# An antibody Fv against a Shewanella hanedai diguanylate cyclase

The binder covers two neighbouring features of this diguanylate cyclase: the side of a helix, and a pair of strands joined by a highly charged loop.

Target sequence: MNSSKLTAIDDFKGINESFGHSGGDKALAKLADQLKKRVTTSYLARFSGAEFCSVISSKSLTENRSLLEEFKKEVSLLTLDYKDRELRFTVTVGGAEMGDKTTVKKWLTQADAAYQEALTKGGGGLVIHDS

Starting Fv: VH: EVQLQESGPSLVKPSQTLSLTCSVTGDSVTSRSWSWIRKFPGNKLEYMGYIIKDGDTEYHPSLKSRISITRDTSKNQYYLQLNSVTTEDTATYYCASERKEVWGAGTTVTVSS VL: DIVLTQSPATLSVTPGDSVSLSCRASQSVSQYLHWYQQKSHESPRLLIKYTFELESGIPSRFSGSGSGTDFTLSINSVETEDFGMYFCQQSLRLPSTFGGGTKLEIK

The two are predicted to dock like this:
């Protein structure tokens, strides 16, 4: 079972203001590394400034949710040193399952809708669109 | 165990330079970033600046024209210099690790004629 | 500069009570909000970093919550050694700033 997800750094504008663009770039690089390392994916791309799109293989919706919750927690505990200040960040995740007849465009639209719903829960959230 | 201890004068006259030393034990002065914080009468804390592992510094903008933070690897110390002091610089001065997990005991400096 | 407003200024309690101390930021500081304890004649001690992460060696009766502009330090069942000053600090926006403090005192 494949799921697409949009993962974005919360308050990325604030991170750039406080740590500079090079600090923001380190945060993006770290997130990309965690996405590759933590989840099985056949595809990882930077979708926009602070957003990544990835594909995850999982055995069930429950396992998918559990994996992404662990991922979010792991990211929130990461510490980057930038000019000897601690750079920390959280992510908001929206996911969508790929059905038999789902186009890539529809799949990404559903993942974005889930992501937008997760933002209404105060950021740092997770929503998976399962139908 | 890392320990920090401030030393320097307790009284400085207006227009003079305040010079304080922080002695570091249990770690190298080059292994972390170190900061200076001061506490004014009335319990107001002010972050003054820090020196990072590679020796670069960052200062509070209101102090930038008169503050200097330096270090001496051979003595395992770092320093605060604050030029052109006024009575408004009367405070207890603390050295601390940049992430604030370790603080010195503090040293009270009075600026008075 | 970001102003951190702590309330109440003084909180009088009996040991065993549970309490909450407030820190409000003039602008969002995301999760970059830290809590310190300072007892009389001592230096500050870091309790909680990044809103809710308990510093090593700090008792689990301390906890933090909040985000953005509104933050809370909670002490579950205050012990006699907990009386003193509590300060919040933000480290997102330069210059880093501290709140004015809350005094926790015995009733």
């Amino acid at each position: 079972m494949n799921s697409s997800k949009l993962t974005a750094i919360d308050d990325f504008k604030g991170i750039n203001e406080s740590f500079g663009h090079s600090g923001g770039d380190k945060a993006l690089a770290k997130l990309a590394d965690q996405l590759k390392k933590r989840v099985t994916t056949s595809y990882l791309a930077r979708f926009s400034g602070a957003e990544f799109c990835s594909v995850i293989s999982s055995k069930s919706l429950t396992e998918n949710r559990s994996l992404l919750e662990e991922f979010k927690k792991e990211v929130s505990l990461l510490t980057l040193d930038y000019k000897d200040r601690e750079l920390r960040f959280t992510v908001t995740v929206g996911g969508a399952e790929m059905g038999d007849k789902t186009t890539v465009k529809k799949w990404l639209t559903q993942a974005d809708a889930a992501y937008q719903e997760a933002l209404t829960k105060g950021g740092g959230g997770l929503v998976i669109h399962d139908s | 165990e890392v320990q920090l201890q401030e030393s320097g004068p307790s009284l400085v006259k207006p227009s003079q330079t305040l010079s304080l030393t922080c002695s570091v034990t249990g770690d190298s002065v080059t292994s972390r970033s170190w900061s200076w914080i001061r506490k004014f009468p009335g319990n107001k804390l002010e972050y003054m600046g820090y020196i990072i592992k590679d020796g670069d510094t960052e200062y509070h903008p209101s102090l930038k024209s008169r503050i200097s933070i330096t270090r001496d690897t051979s003595k395992n110390q770092y320093y605060l210099q604050l030029n052109s002091v006024t009575t408004e610089d009367t405070a207890t001065y603390y050295c601390a690790s940049e992430r604030k997990e370790v603080w010195g005991a503090g040293t009270t400096v009075t600026v008075s004629s | 500069d970001i102003v951190l407003t702590q309330s109440p200024a003084t909180l009088s309690v009996t040991p065993g009570d549970s309490v909450s101390l407030s820190c409000r930021a003039s602008q969002s500081v995301s999760q970059y909000l830290h809590w310190y304890q300072q007892k009389s004649h001592e230096s500050p001690r870091l309790l909680i970093k990044y809103t809710f992460e308990l510093e090593s060696g700090i008792p689990s009766r301390f906890s933090g919550s909040g985000s953005g502009t509104d933050f809370t330090l909670s002490i579950n069942s205050v012990e006699t050694e907990d009386f003193g000053m509590y300060f919040c600090q933000q480290s997102l926006r330069l210059p880093s700033t501290f709140g004015g403090g809350t005094k926790l005192e015995i009733k």

A model's predictions supply every structure and outcome here, and nothing is measured. Numbering runs sequentially along each chain, without an antibody scheme. Binder residues are marked heavy or light; all others belong to the target.

At the start, the heavy chain meets Lys83 through Glu86, while the light chain spans from Glu17, Ser18 and Phe19 on the helix to Arg85, Glu86 and Arg88.

## The loop and the helix face

The first candidate changes heavy isoleucine 52 to arginine and light leucine 92 to asparagine, and predicted binding goes far down. Heavy Ile52 packs against Lys83, and light Leu92 rests on Ser18 while its backbone hydrogen-bonds to Ser18 and Arg85. The candidate has no reliable pose, so new contacts cannot be read, but trading two hydrophobic side chains for polar ones plausibly costs packing.

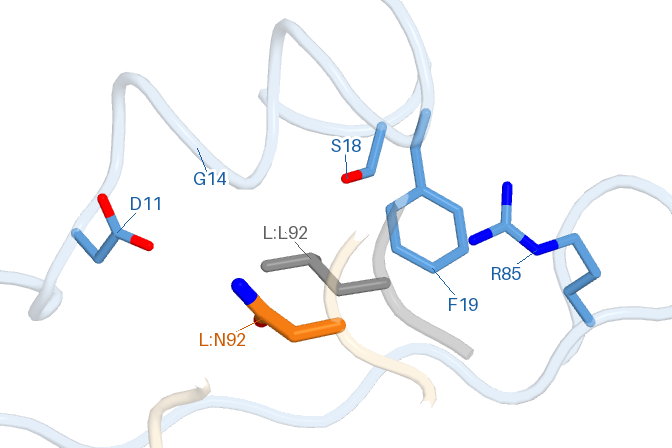
Light leucine 92 to asparagine near target Ser18 and Arg85, with the old side chain gray, the new one orange and target residues blue. These views use one predicted model apiece and draw its polar contacts as dashes; the text follows the consensus of the predictions, so the two can differ.

Introducing heavy serine 33 to alanine and light leucine 92 to phenylalanine raises predicted binding. Heavy Ala33 gives up a hydrogen bond to Asp84 but still packs there. Light Phe92 loses the backbone bond to Arg85, keeps the one to Ser18, and spreads across Asp11, Gly14 and Ile15. Glycine leaves the helix surface open, which may suit a flat ring. Heavy Lys53 also gains a salt bridge to Asp84, while heavy Arg99 loses one to Glu86. Neither substitution is isolated, and both carry forward.

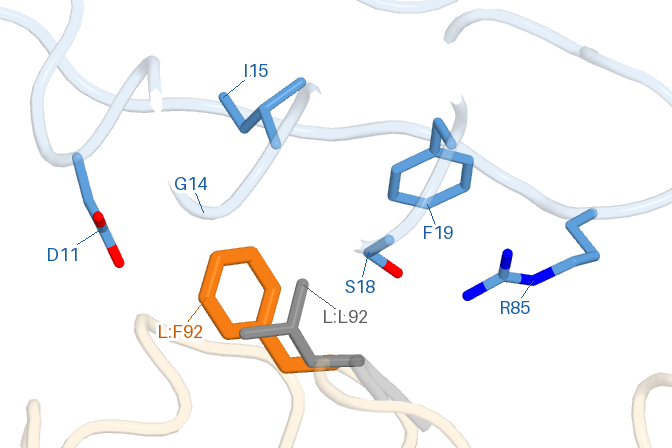
Light leucine 92 to phenylalanine beside target Asp11, Gly14, Ile15 and Ser18.

Heavy isoleucine 52 to tryptophan with light leucine 94 to glutamate is flagged for a large predicted affinity loss. In the best design so far, heavy Ile52 lies against Lys83 and light Leu94 only grazes Ser18 and Arg85. The model cannot place the candidate with confidence. Bulk beside the loop, or added acid near Asp84, could be responsible.

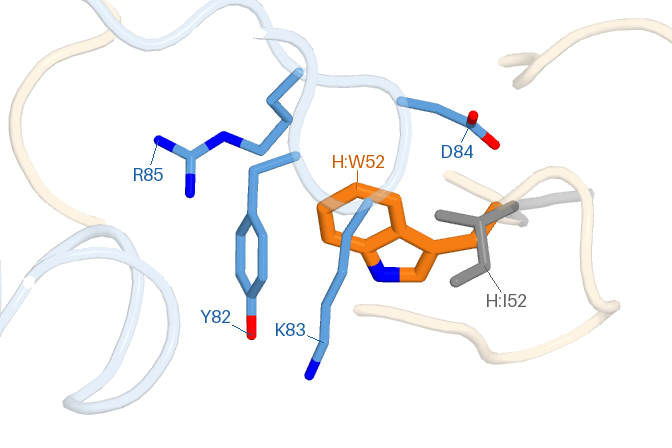
Heavy isoleucine 52 to tryptophan, overlaid on the earlier design's pose near target Lys83 and Asp84.

## The strand around Glu86 and Arg88

With light tyrosine 50 to arginine and light phenylalanine 92 to tryptophan, modelled binding comes out much weaker than for the best design so far. Light Tyr50 packs on Glu86 and Arg88 and hydrogen-bonds to the Glu86 backbone. Arginine lacks that aromatic ring, and tryptophan may be too large for the helix site, though no dependable pose emerges to confirm either idea.

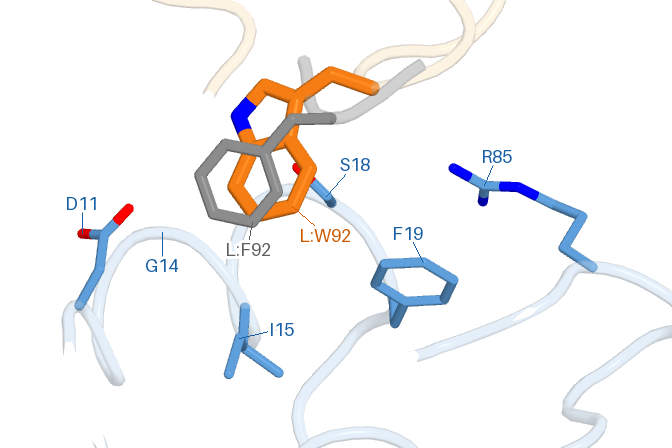
Light phenylalanine 92 to tryptophan beside target Asp11, Gly14, Ile15 and Ser18.

The next candidate combines light tyrosine 32 to phenylalanine with light tyrosine 50 to histidine, and predicted affinity declines steeply. Light Tyr32 packs against Phe19 and Arg88 and hydrogen-bonds to the Arg88 backbone. Phenylalanine lacks its hydroxyl, and histidine has a shorter reach than light Tyr50. The pose is unresolved, but two attachments to the same strand may be weakened at once.

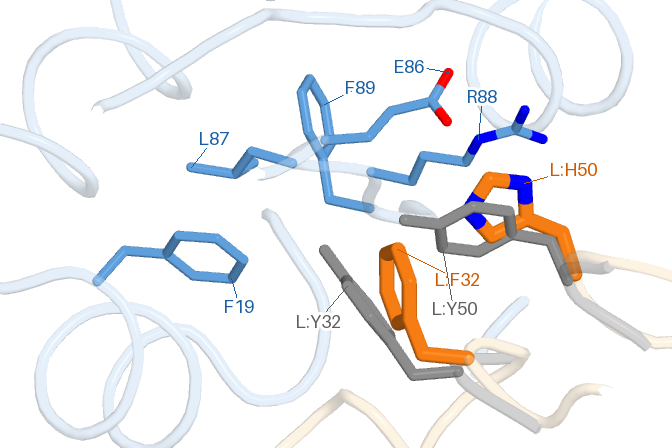
Light tyrosine 32 to phenylalanine and light tyrosine 50 to histidine, overlaid on the earlier design's pose near target Phe19, Glu86 and Arg88.

If heavy alanine 33 to serine and light tyrosine 50 to lysine are applied, binding is expected to fall sharply. Heavy Ala33 packs on Asp84 and light Tyr50 on Glu86 and Arg88; their replacements yield no trustworthy pose. The starting design docks with heavy Ser33, so suspicion falls on the lysine, which cannot reproduce the ring's packing.

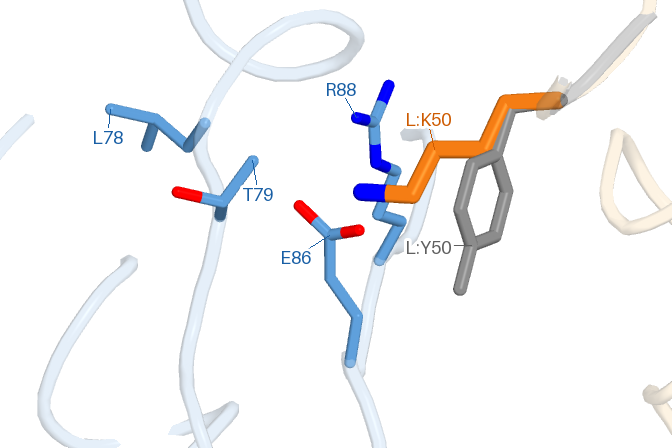
Light tyrosine 50 to lysine, overlaid on the earlier design's pose near target Glu86 and Arg88.

## Around Asp11 and Glu17

Introducing light serine 28 to arginine and light arginine 93 to tyrosine strengthens predicted binding. Light Ser28 has no stable contact, whereas light Arg28 forms a salt bridge to Asp11. Light Arg93, which bridges to Asp11 and Glu17, gives way to a ring lying against Gly14 and Glu17. The pair may work by keeping a positive partner for Asp11 while covering more helix. Light Leu94 now packs on Arg85, and the light Tyr50 hydrogen bond moves from the Glu86 backbone to its side chain. Both substitutions carry forward.

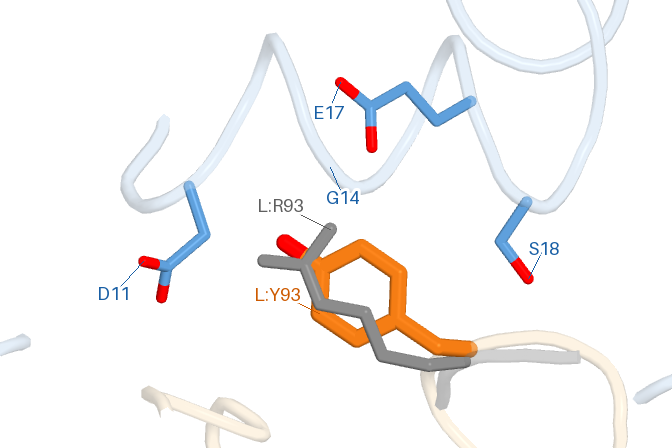
Light arginine 93 to tyrosine beside target Asp11, Gly14 and Glu17.

Light phenylalanine 92 to tyrosine with light tyrosine 93 to glutamine draws a flag for a large predicted loss of affinity. Light Tyr92 hydrogen-bonds to Asp11 and retains Gly14 and Ser18, but no longer packs on Asp11 or Ile15. Light Gln93 makes no lasting contact. One new hydrogen bond to Asp11 apparently does not repay the lost coverage of the helix.

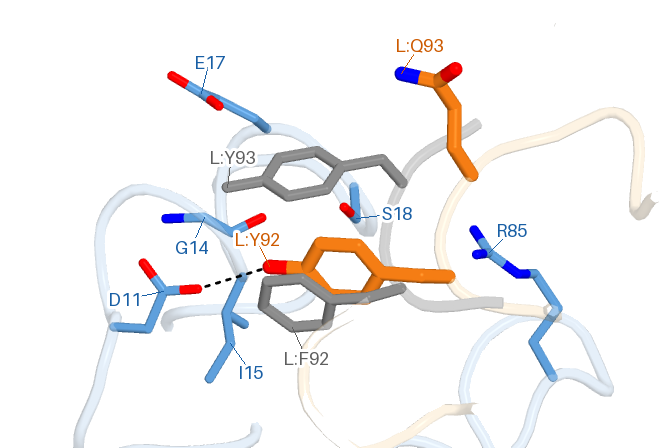
Light phenylalanine 92 to tyrosine and light tyrosine 93 to glutamine beside target Asp11, Gly14, Ile15 and Glu17.

With heavy arginine 99 to tyrosine and light serine 30 to aspartate, computed binding comes out far weaker. Heavy Arg99, by now paired with Asp81, becomes a ring against Glu86, and heavy Glu98 ends up close to the like-charged Asp81. Light Ser30 only brushes Asp11, but light Asp30 presses a negative charge against it. Light Phe92 loses its packing on Asp11, and light Tyr93 on Gly14. Repulsion at two sites is a likely explanation.

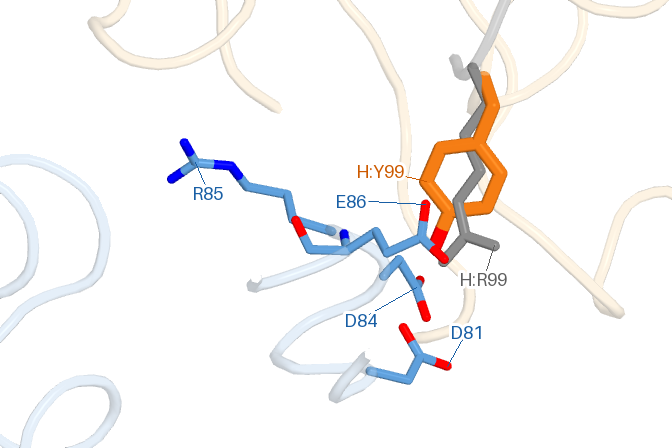
Heavy arginine 99 to tyrosine near target Asp81 and Glu86.

## The Asp84 loop and its flanks

For heavy isoleucine 52 to lysine with heavy lysine 53 to tyrosine, the prediction is a steep decline in affinity. Heavy Lys52 packs on Asp84, as the isoleucine now does, but forms no salt bridge. Heavy Tyr53 packs on Lys83 and Asp84, losing the lysine's salt bridge and backbone hydrogen bond to Asp84. Light Leu94 also leaves Arg85. Moving the positive charge by one position does not seem to preserve its role.

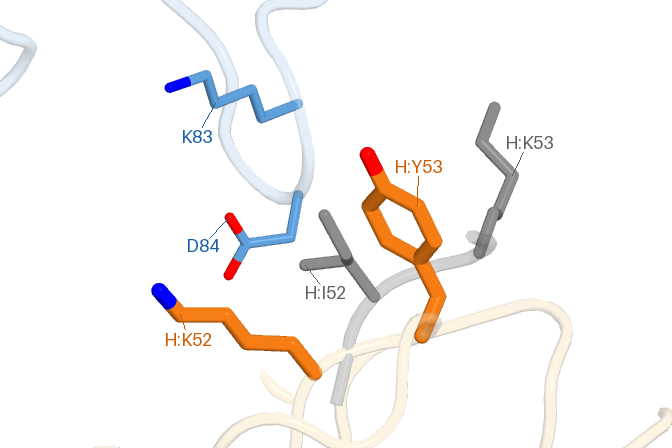
Heavy lysine 53 to tyrosine and heavy isoleucine 52 to lysine beside target Lys83 and Asp84.

If heavy isoleucine 52 to leucine and light glutamate 53 to serine are applied, predicted binding stays about flat. Leucine keeps the packing on Asp84. Light Ser53 loses the salt bridge to Arg88, while light Ser30 gains a hydrogen bond to Asp11. That bridge may be dispensable, or its loss may be offset. Neither substitution is kept.

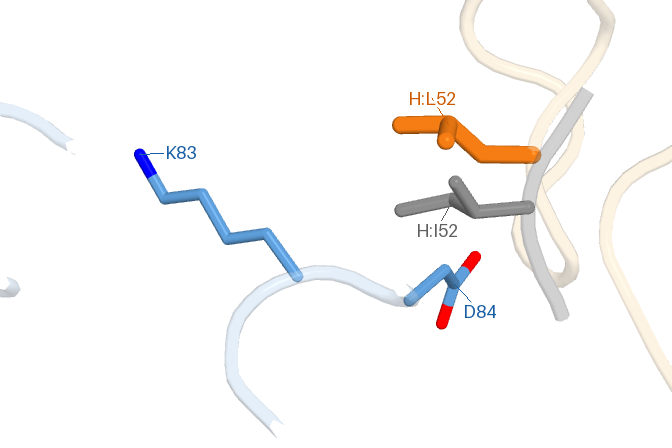
Heavy isoleucine 52 to leucine beside target Lys83 and Asp84.

## Across strand, loop and helix

Introducing light tyrosine 50 to aspartate and light tyrosine 93 to glutamine greatly lowers predicted binding. This removes one ring from Glu86 and Arg88 and another from Gly14 and Glu17, leaving no convincing pose. Acidic and basic replacements for light Tyr50 have now both accompanied large losses, suggesting that its shape and hydroxyl matter more than charge.

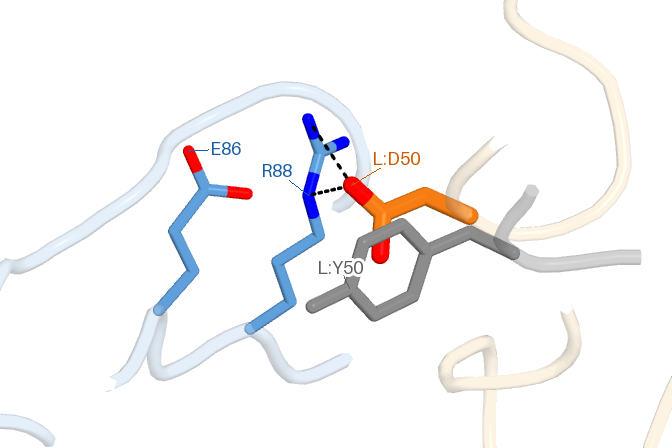
Light tyrosine 50 to aspartate near target Glu86 and Arg88.

Light arginine 28 to aspartate with light leucine 94 to glutamate is flagged for a large drop in computed affinity. Light Asp28 loses the salt bridge to Asp11. Light Glu94 keeps the packing on Arg85 and adds a salt bridge there, but sits close to Asp84. The loop's contacts rearrange: heavy Tyr47 and heavy Tyr50 engage Asp84, while heavy Ile52 and heavy Lys53 lose their packing on it. An acid beside Arg85 may therefore bring repulsion along with its salt bridge.

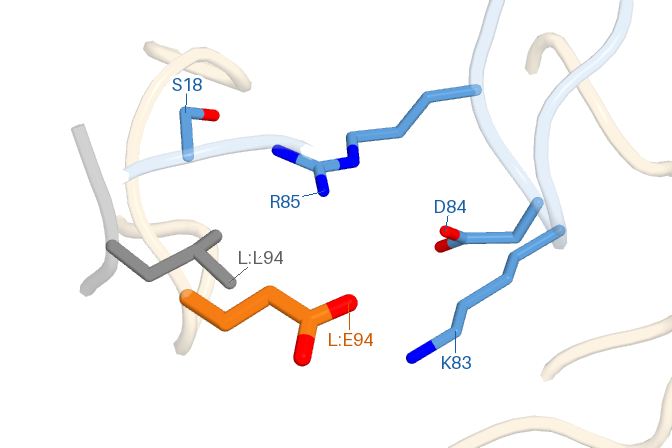
Light leucine 94 to glutamate beside target Asp84 and Arg85.

With heavy isoleucine 52 to aspartate and heavy lysine 100 to glutamate, modelled binding comes out weaker than for the best design so far. Heavy Asp52 still packs on Asp84 but brings a like charge beside it. Heavy position 100 has no persistent contact in either form, so repulsion at Asp84 is the more visible explanation.

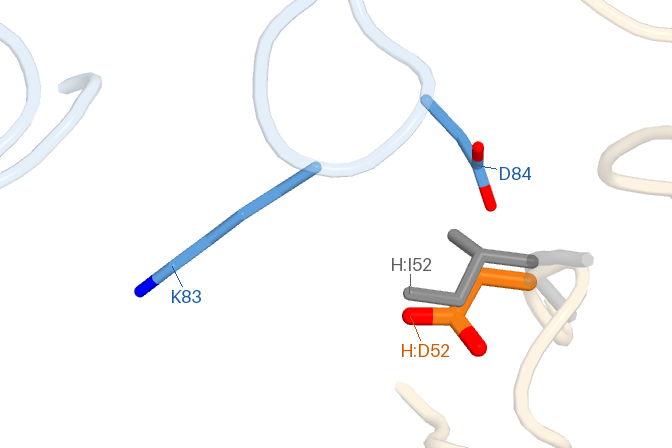
Heavy isoleucine 52 to aspartate beside target Lys83 and Asp84.

Heavy isoleucine 52 to valine with light phenylalanine 92 to glutamine gives a steep decline in predicted affinity. Valine shortens the side chain against Asp84, and glutamine replaces the ring over Asp11, Gly14 and Ile15. With no credible pose the cause is uncertain, though every polar replacement at light 92 has come with a large loss.

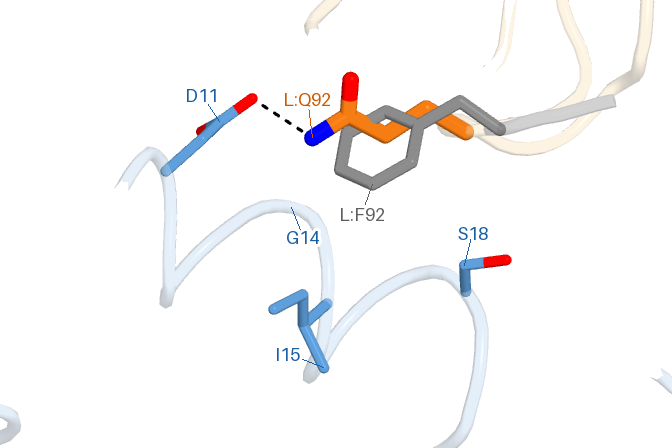
Light phenylalanine 92 to glutamine beside target Asp11, Gly14 and Ile15.

## The whole interface

The best design overall carries heavy Ala33, light Arg28, light Phe92 and light Tyr93. It is predicted to bind far better than the start, with moderate confidence in the modelled interface.

Final Fv: VH: EVQLQESGPSLVKPSQTLSLTCSVTGDSVTSRAWSWIRKFPGNKLEYMGYIIKDGDTEYHPSLKSRISITRDTSKNQYYLQLNSVTTEDTATYYCASERKEVWGAGTTVTVSS VL: DIVLTQSPATLSVTPGDSVSLSCRASQRVSQYLHWYQQKSHESPRLLIKYTFELESGIPSRFSGSGSGTDFTLSINSVETEDFGMYFCQQSFYLPSTFGGGTKLEIK

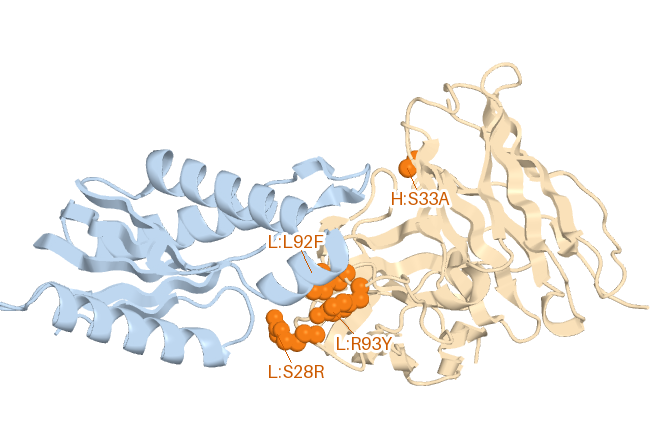
The final complex, with the target pale blue, the binder pale orange and side chains that differ from the start as orange spheres.

Every candidate pairs two substitutions, so preferences at single positions remain inferences. On the helix, the predictions favor aromatic coverage around Gly14, with phenylalanine at light 92 and tyrosine at light 93, plus arginine at light 28 for Asp11. On the strand, they favor tyrosines at light 32 and light 50 for packing and hydrogen bonding, while the light Glu53 salt bridge looks negotiable. Around the loop, they favor isoleucine or leucine at heavy 52, lysine at heavy 53 for Asp84, arginine at heavy 99 for Asp81, and leucine at light 94 against Arg85. They disfavor acids near Asp11 or Asp84, polar or larger residues at light 92, and giving up the ring of light Tyr50 for a charge.